# Designing a minibinder against VraR

The binder covers a surface of strands, loops and flanking helices on the response regulator protein VraR from Amycolatopsis. It has 63 residues and meets this target mainly through two strands and a helix.

Target sequence: MELVFAGIGDIDLAARAGSVAAAVREVELTHPDLVLLDRRLPDGDGIEVIARLRDLAAAPKVLLLTAEVTAGVATRVVEAGGSGVVAKTAGLDQLADAIRRAAAGEMVFDAVLLGEVIDRLSGRGTPAELTAREREILRLFADGATVEEITRRLHLARNTVRNHAQRALAKLGAHSRLEAVAIARRRGLLD

Starting binder: NDDDDDDDRRRRRRQRSYLLRTDDGLRVYIILSVGDGDEEEALEWPRQLLEILDEWARRRRRQ

Structure prediction before any mutation:
């Protein structure tokens, strides 16, 4: 009997959720696998809704639908916990494919944009927000310097060196100095 | 200047939400901004998308 529904699906026309707040509540109650979300909503920016949906106990995958797909938008979507971005001009076949892939756990971005987003988040296209001092300290660690040697060479207090190092590790997503150096070298941040 | 007023009123948008259920149990919640006067198109679009999502699943079952 359940297979009798094939081909023409069930749609609950949910005009009942006419605001962001109401829609988030309905998502929380219905536990969808994926939310397809217009960026431009009457009462808010859809990118900001992504984080609210991420914080739900049974958080759905989220695809953003936008008129302009840029690296900046895509980066904000990834940072908020979304699964991808699709242009409003995309055909329904392309959108359906994106929905299926995102629901399966894939990140859905244009291949060129994905490279740019990864570069921005990894620091390859731009530094990972490392300050000049943080980069300098990482270079010294890569050369095998100890904290004591760095304090002497840079004329910094031990706590100051430690704080710069910790900030650099956090910015690179590293758990250790060795990992941070490896990431930084791979991304060309030490050249 | 009167053209500007008409354009502003026609650009007013509303939020519409839909819950789609595919044959294979995928649940997709859709949150869209829809312009005034686009109500019929707003209903047809989700139906068309659901049909394609179901066709997509059928094509992939053998893989």

Every structure here is a computed model, and every binding outcome is a prediction rather than a measurement. Swaps always name binder residues.

## Candidate 1

Problem: Binder Tyr29 rests against target Glu26, Val27 and Pro32, Ser33 hydrogen-bonds to target Asp38 and Arg40, and Asp54 grazes target Arg100. With Tyr29Phe/Ser33Glu/Asp54Asn, would the binder be expected to hold on more firmly?

Solution: No, predicted binding is about as firm, so the starting design stays. Phe29 keeps the ring contacts, suggesting the hydroxyl is dispensable, while Glu33 meets target Arg40 but sits near the like-charged Asp38.

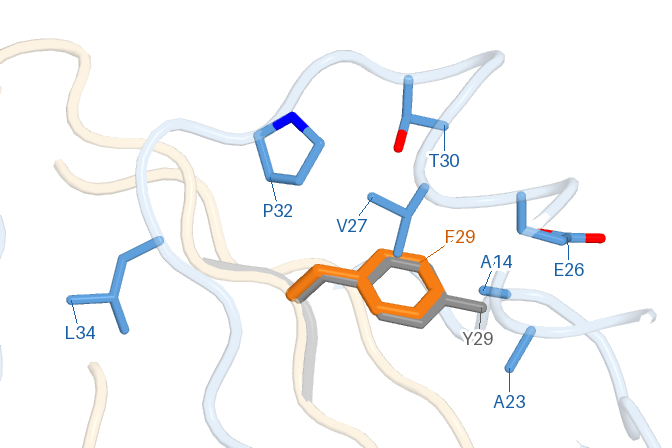
Tyr29Phe, with the old side chain gray, the new one orange, and target residues including Glu26, Val27 and Pro32 blue. Only one of the repeated predictions is pictured each time, with dashes for its possible hydrogen bonds; the text counts only contacts that most of the models share.

## Candidate 2

Problem: Binder Asp23 has no steady partner, while Trp56 contacts target Asp97 and Arg100. Does Asp23Glu/Tyr29Phe/Ser33Glu/Trp56Gln make the modeled association less stable?

Solution: No, it is predicted to be more stable, and this becomes the best design so far. Glu23 brushes target Ile8, and Gln56 meets target Ala96. The other two swaps appeared in a neutral candidate, so these may matter more, though neither is isolated.

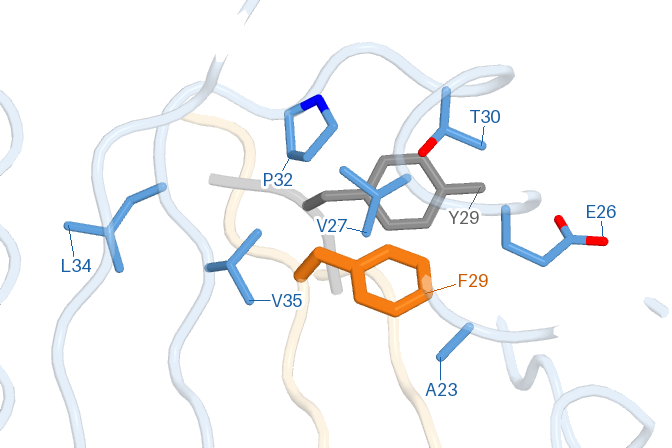
Tyr29Phe beside target Glu26, Val27 and Pro32.

## Candidate 3

Problem: Binder Glu33 touches target Asp38, Arg40 and Pro42; Leu50 touches target Gly9 and Ile11; Leu53 and Gln56 share target Ala96. Estimate whether Glu33Ile/Leu50Asn/Leu53Tyr/Gln56Trp improves, impairs or maintains binding.

Solution: It greatly impairs predicted binding. The binder shifts: Asn50 loses contact, Tyr53 moves to target Ala15 and Arg16, and Trp56 also relocates. A polar residue at position 50 may unseat the helix.

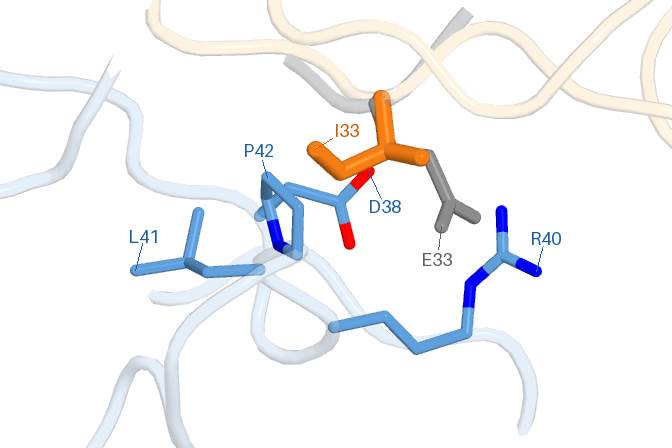
Glu33Ile with target Asp38, Arg40, Leu41 and Pro42.

## Candidate 4

Problem: Binder Arg13 and Glu33 touch target Pro42, Ser17 grazes target Ala15, and Leu53 lies against target Ala96, Ile99 and Arg100. Is Arg13Glu/Ser17Ala/Glu33Asp/Leu53Phe predicted to bind worse than the best design so far?

Solution: Yes, worse in the model. Phe53 keeps leucine's partners, but Asp33 disengages. Added negative charge and a shorter side chain may suit the region around target Asp38 poorly.

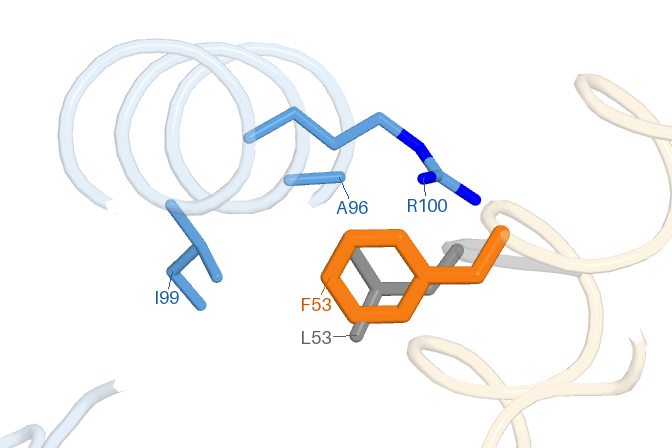
Leu53Phe with target Ala96, Ile99 and Arg100.

## Candidate 5

Problem: Binder Tyr18 touches target Leu13, and Arg21 pairs backbones with target Asp10. Ile31 contacts target Ala23, Val35, Leu37 and Leu41, and Leu49 target Leu95, Ala96 and Ile99. Will the modeled target be bound less tightly after Tyr18Ile/Arg21Asn/Ile31Met/Leu49Met?

Solution: Yes, looser binding is predicted. Ile18 only skims the surface, and Met31 loses target Val35 and Leu41. Poorer strand packing may outweigh Met49's added contact with target Leu92.

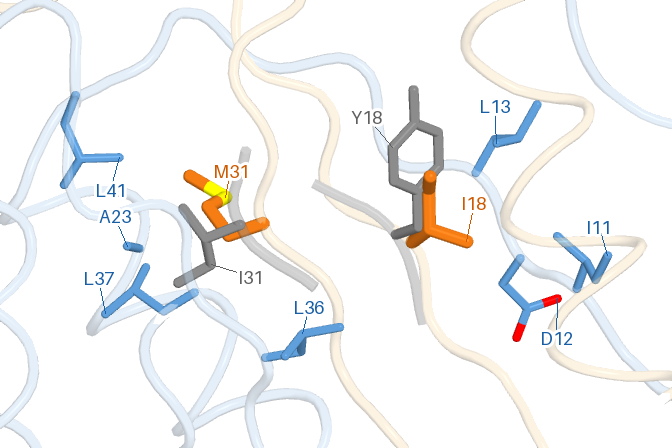
Ile31Met and Tyr18Ile with target Leu13, Ala23 and Leu37.

## Candidate 6

Problem: Binder Asp2 has no steady partner, Arg14 grazes target Pro42, Asp24 forms a salt bridge with target Arg100, and Leu49 touches target Leu95, Ala96 and Ile99. Is Asp2Glu/Arg14Tyr/Asp24Asn/Leu49Phe computed to bind tighter or looser?

Solution: Far looser, by prediction. Neutral Asn24 loses the salt bridge, while Phe49 keeps leucine's partners and adds target Leu92. The lost charge pair or the added bulk could be responsible.

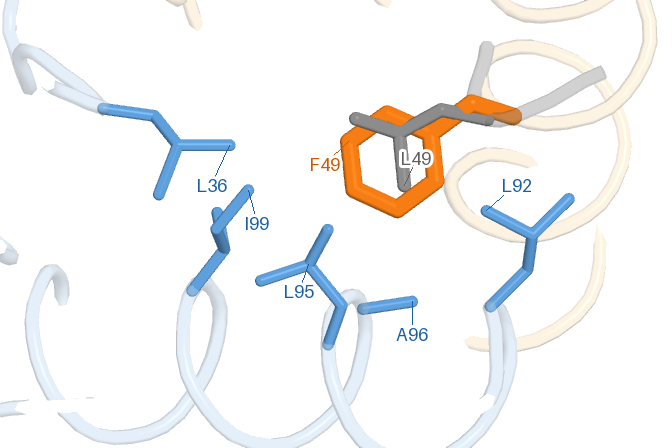
Leu49Phe among target Leu92, Leu95, Ala96 and Ile99.

## Candidate 7

Problem: Binder Ser17 grazes target Ala15, Glu33 touches target Arg40 and Pro42, Leu53 covers target Ala96, Ile99 and Arg100, and Ala57 brushes that arginine. Would Ser17Met/Glu33Gln/Leu53Val/Ala57Trp give a firmer predicted hold?

Solution: No, the predicted hold is much weaker. Met17 and Trp57 gain packing, but Val53 loses target Ile99 and the hydrogen bond to Arg100, and Gln33 loses target Pro42. Valine may be too short here.

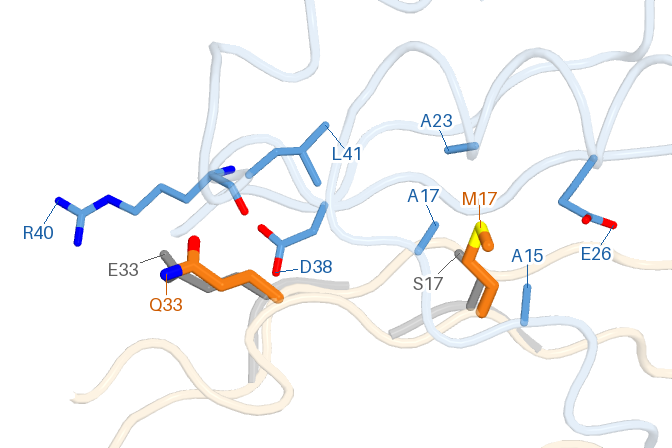
Ser17Met and Glu33Gln with target Ala15, Glu26, Asp38 and Arg40.

## Candidate 8

Problem: Binder Gln15 hydrogen-bonds to the target backbone at Ala17 and Ser19. Tyr18 touches target Leu13, Ile31 nestles by target Val35 and Leu37, and Arg47 grazes target Ile11. Does Gln15Glu/Tyr18Lys/Ile31Val/Arg47Tyr make the modeled association less stable?

Solution: Yes, predicted stability falls sharply. The binder shifts, Val31 loses target Val35, and the other new residues find no steady partners. Glutamate's side chain cannot donate glutamine's hydrogen bonds, which probably contributes.

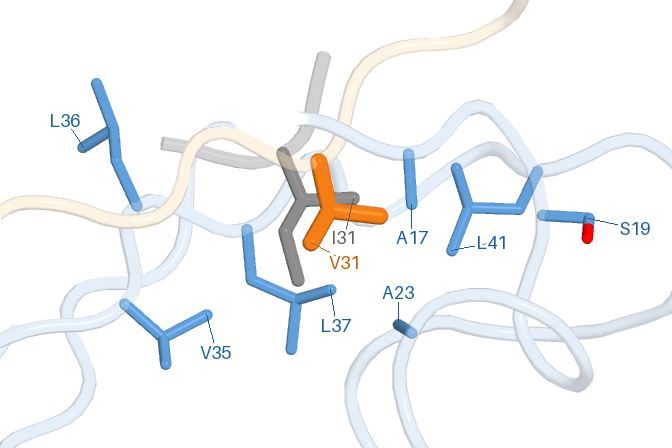
Ile31Val with target Ala23, Val35, Leu37 and Leu41.

## Candidate 9

Problem: Binder Gln15 bonds to target Ala17 and Ser19, Glu23 brushes target Ile8, and Leu53 covers target Ala96, Ile99 and Arg100. Estimate whether Gln15Lys/Glu23Arg/Leu53Met improves, impairs or maintains binding.

Solution: It is expected to impair binding. Met53 keeps leucine's contacts, Arg23 has none, and Lys15 turns to form a salt bridge with target Asp38. That bridge may not repay the loss of glutamine's hydrogen bonds.

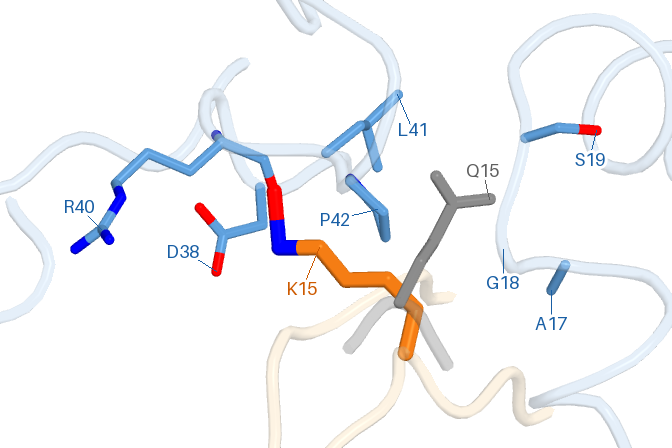
Gln15Lys with target Ala17, Ser19, Asp38 and Pro42.

## Candidate 10

Problem: Binder Ser17 grazes target Ala15, Asp54 skims target Gly9, and Gln56 touches target Ala96. Is Ser17Thr/Asp54Asn/Gln56Met predicted to bind worse than the best design so far?

Solution: No, the predictions are comparable, and the swaps are not kept. Thr17 hydrogen-bonds to the backbone of target Ala15, and Met56 reaches target Arg100, without evident benefit.

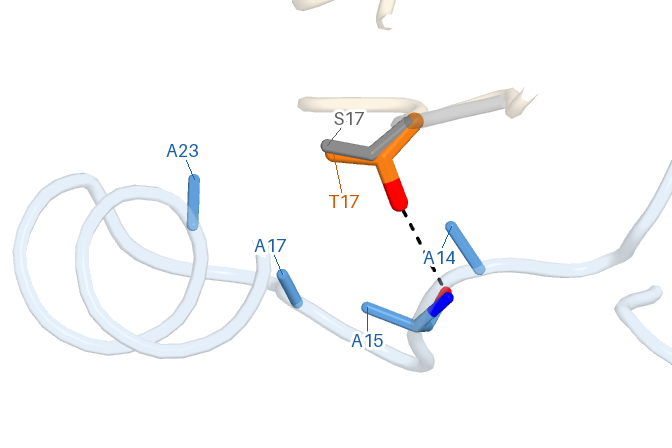
Ser17Thr with target Ala14, Ala15, Ala17 and Ala23.

## Candidate 11

Problem: Binder Arg13 touches target Pro42, Val28 target Ile99, and Phe29 target Glu26, Val27 and Pro32; Ala57 brushes target Arg100. Will the modeled target be bound less tightly after Arg13Met/Val28His/Phe29Ile/Ala57Gly?

Solution: Yes, the prediction is far worse. The binder cannot be placed reliably, so its new contacts are unknown. Disturbing neighboring hydrophobic strand residues is a plausible cause, and glycine may also weaken the helix.

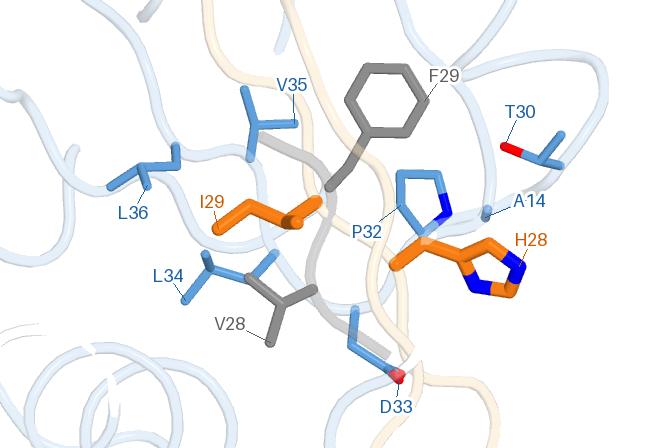
Phe29Ile and Val28His with target Pro32, Leu34 and Leu36.

## Candidate 12

Problem: Binder Arg14 grazes target Pro42, Gly35 has no steady partner, and Ile52 touches target Leu92, Asp93 and Ala96. Is Arg14Val/Gly35Lys/Ile52Val computed to bind tighter or looser?

Solution: Tighter, by prediction, making this the best design so far. The swapped residues gain no contacts, and Val52 loses target Ala96. However, binder Gln56 now hydrogen-bonds to the backbone of target Asp93, and like-charge encounters with target Asp38 and Arg40 disappear, so the benefit may be indirect.

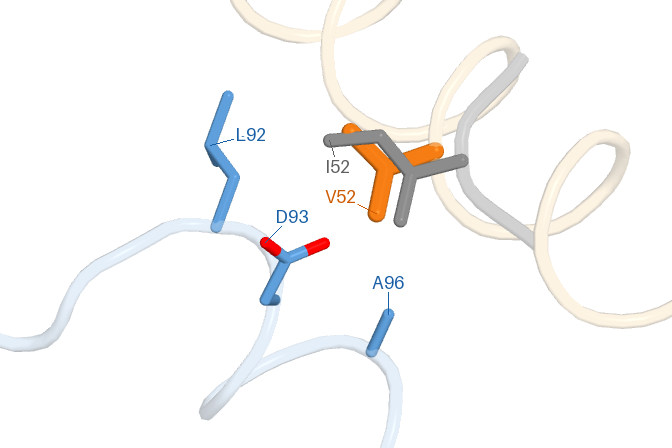
Ile52Val with target Leu92, Asp93 and Ala96.

## Candidate 13

Problem: Binder Arg13 and Glu33 lie by target Pro42, Phe29 touches target Ala14, Glu26, Val27 and Pro32, and Leu53 covers target Ala96, Ile99 and Arg100. Would Arg13Gln/Phe29Trp/Glu33Asn/Leu53Arg give a firmer predicted hold?

Solution: No, the computed hold is much weaker. Trp29 and Asn33 add hydrogen bonds, but Arg53 loses leucine's packing and puts positive charge beside target Arg100, probably the main cost.

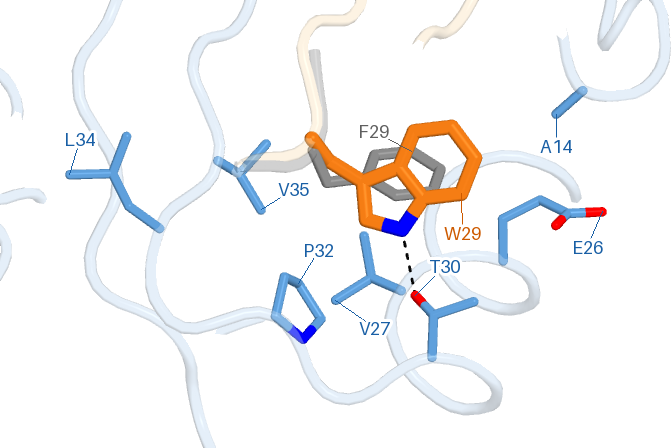
Phe29Trp with target Glu26, Val27, Thr30 and Pro32.

## Candidate 14

Problem: Binder Leu19 contacts target Asp12 and Thr30, Phe29 rests by target Glu26 and Val27, and Gly37 has no steady partner. Does Leu19Phe/Phe29Tyr/Gly37Ala make the modeled association less stable?

Solution: No, predicted stability is about the same, and nothing is carried forward. Phe19 keeps leucine's contacts, and Tyr29 adds a hydrogen bond to target Glu26. Position 29 again seems to accept either ring.

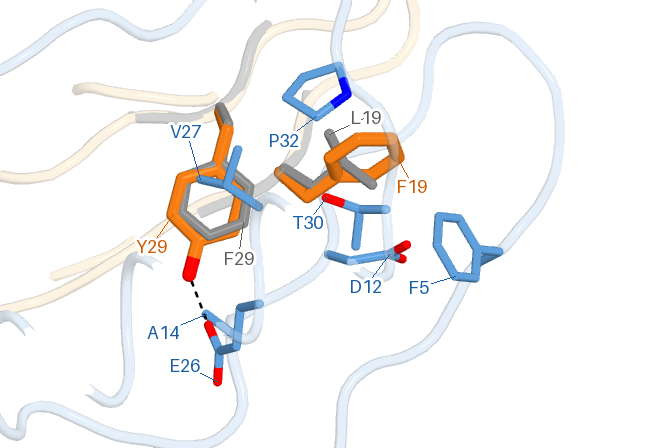
Phe29Tyr and Leu19Phe with target Asp12, Glu26 and Thr30.

## Candidate 15

Problem: Binder Arg21 pairs backbones with target Asp10, Asp36 has no steady partner, and Leu53 covers target Ala96, Ile99 and Arg100. Estimate whether Arg21Met/Asp36Glu/Leu53Tyr improves, impairs or maintains binding.

Solution: It roughly maintains predicted binding and is not kept. Tyr53 preserves leucine's packing, so tyrosine alone is unlikely to explain candidate 3. Met21 reaches target Phe5, perhaps offsetting the loss of binder Asp24's salt bridge.

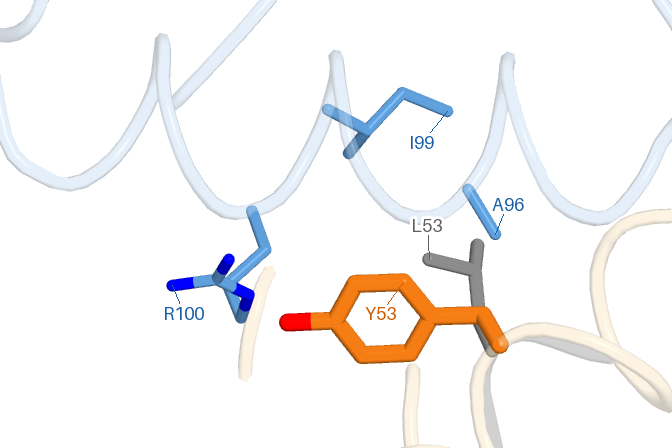
Leu53Tyr with target Ala96, Ile99 and Arg100.

## What this target wants

The best design overall is candidate 12, which carries Asp23Glu/Tyr29Phe/Ser33Glu/Trp56Gln and Arg14Val/Gly35Lys/Ile52Val and is predicted to bind better than the start.

Final binder: NDDDDDDDRRRRRVQRSYLLRTEDGLRVFIILEVKDGDEEEALEWPRQLLEVLDEQARRRRRQ

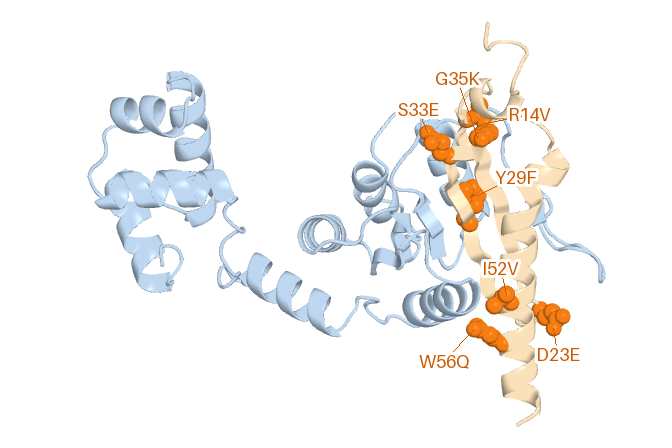
The final complex, with the target pale blue, the binder pale orange, and side chains that differ from the start as orange spheres.

The predictions favor backbone pairing along both binder strands: positions 17, 19 and 21 with target Ala14, Asp12 and Asp10, and positions 27, 29 and 31 with the target stretch from Asp33 to Asp38. On those strands they favor glutamine at 15 for hydrogen bonding, with tyrosine at 18, valine at 28, phenylalanine or tyrosine at 29, and isoleucine at 31 for packing.

On the binder helix, they favor a hydrophobic face. Trp45, Leu49, Val52 and Leu53 cover the target helix from Leu92 to Arg100, while Leu50 meets target Ile11. Binder Asp24 complements target Arg100, although that salt bridge appears replaceable.

The predictions discourage charged residues at binder positions 15 and 18, polar residues at 28 and 50, and arginine or valine at 53. Because swaps always came in groups, each preference is an inference, and extra contacts alone do not guarantee better predicted binding.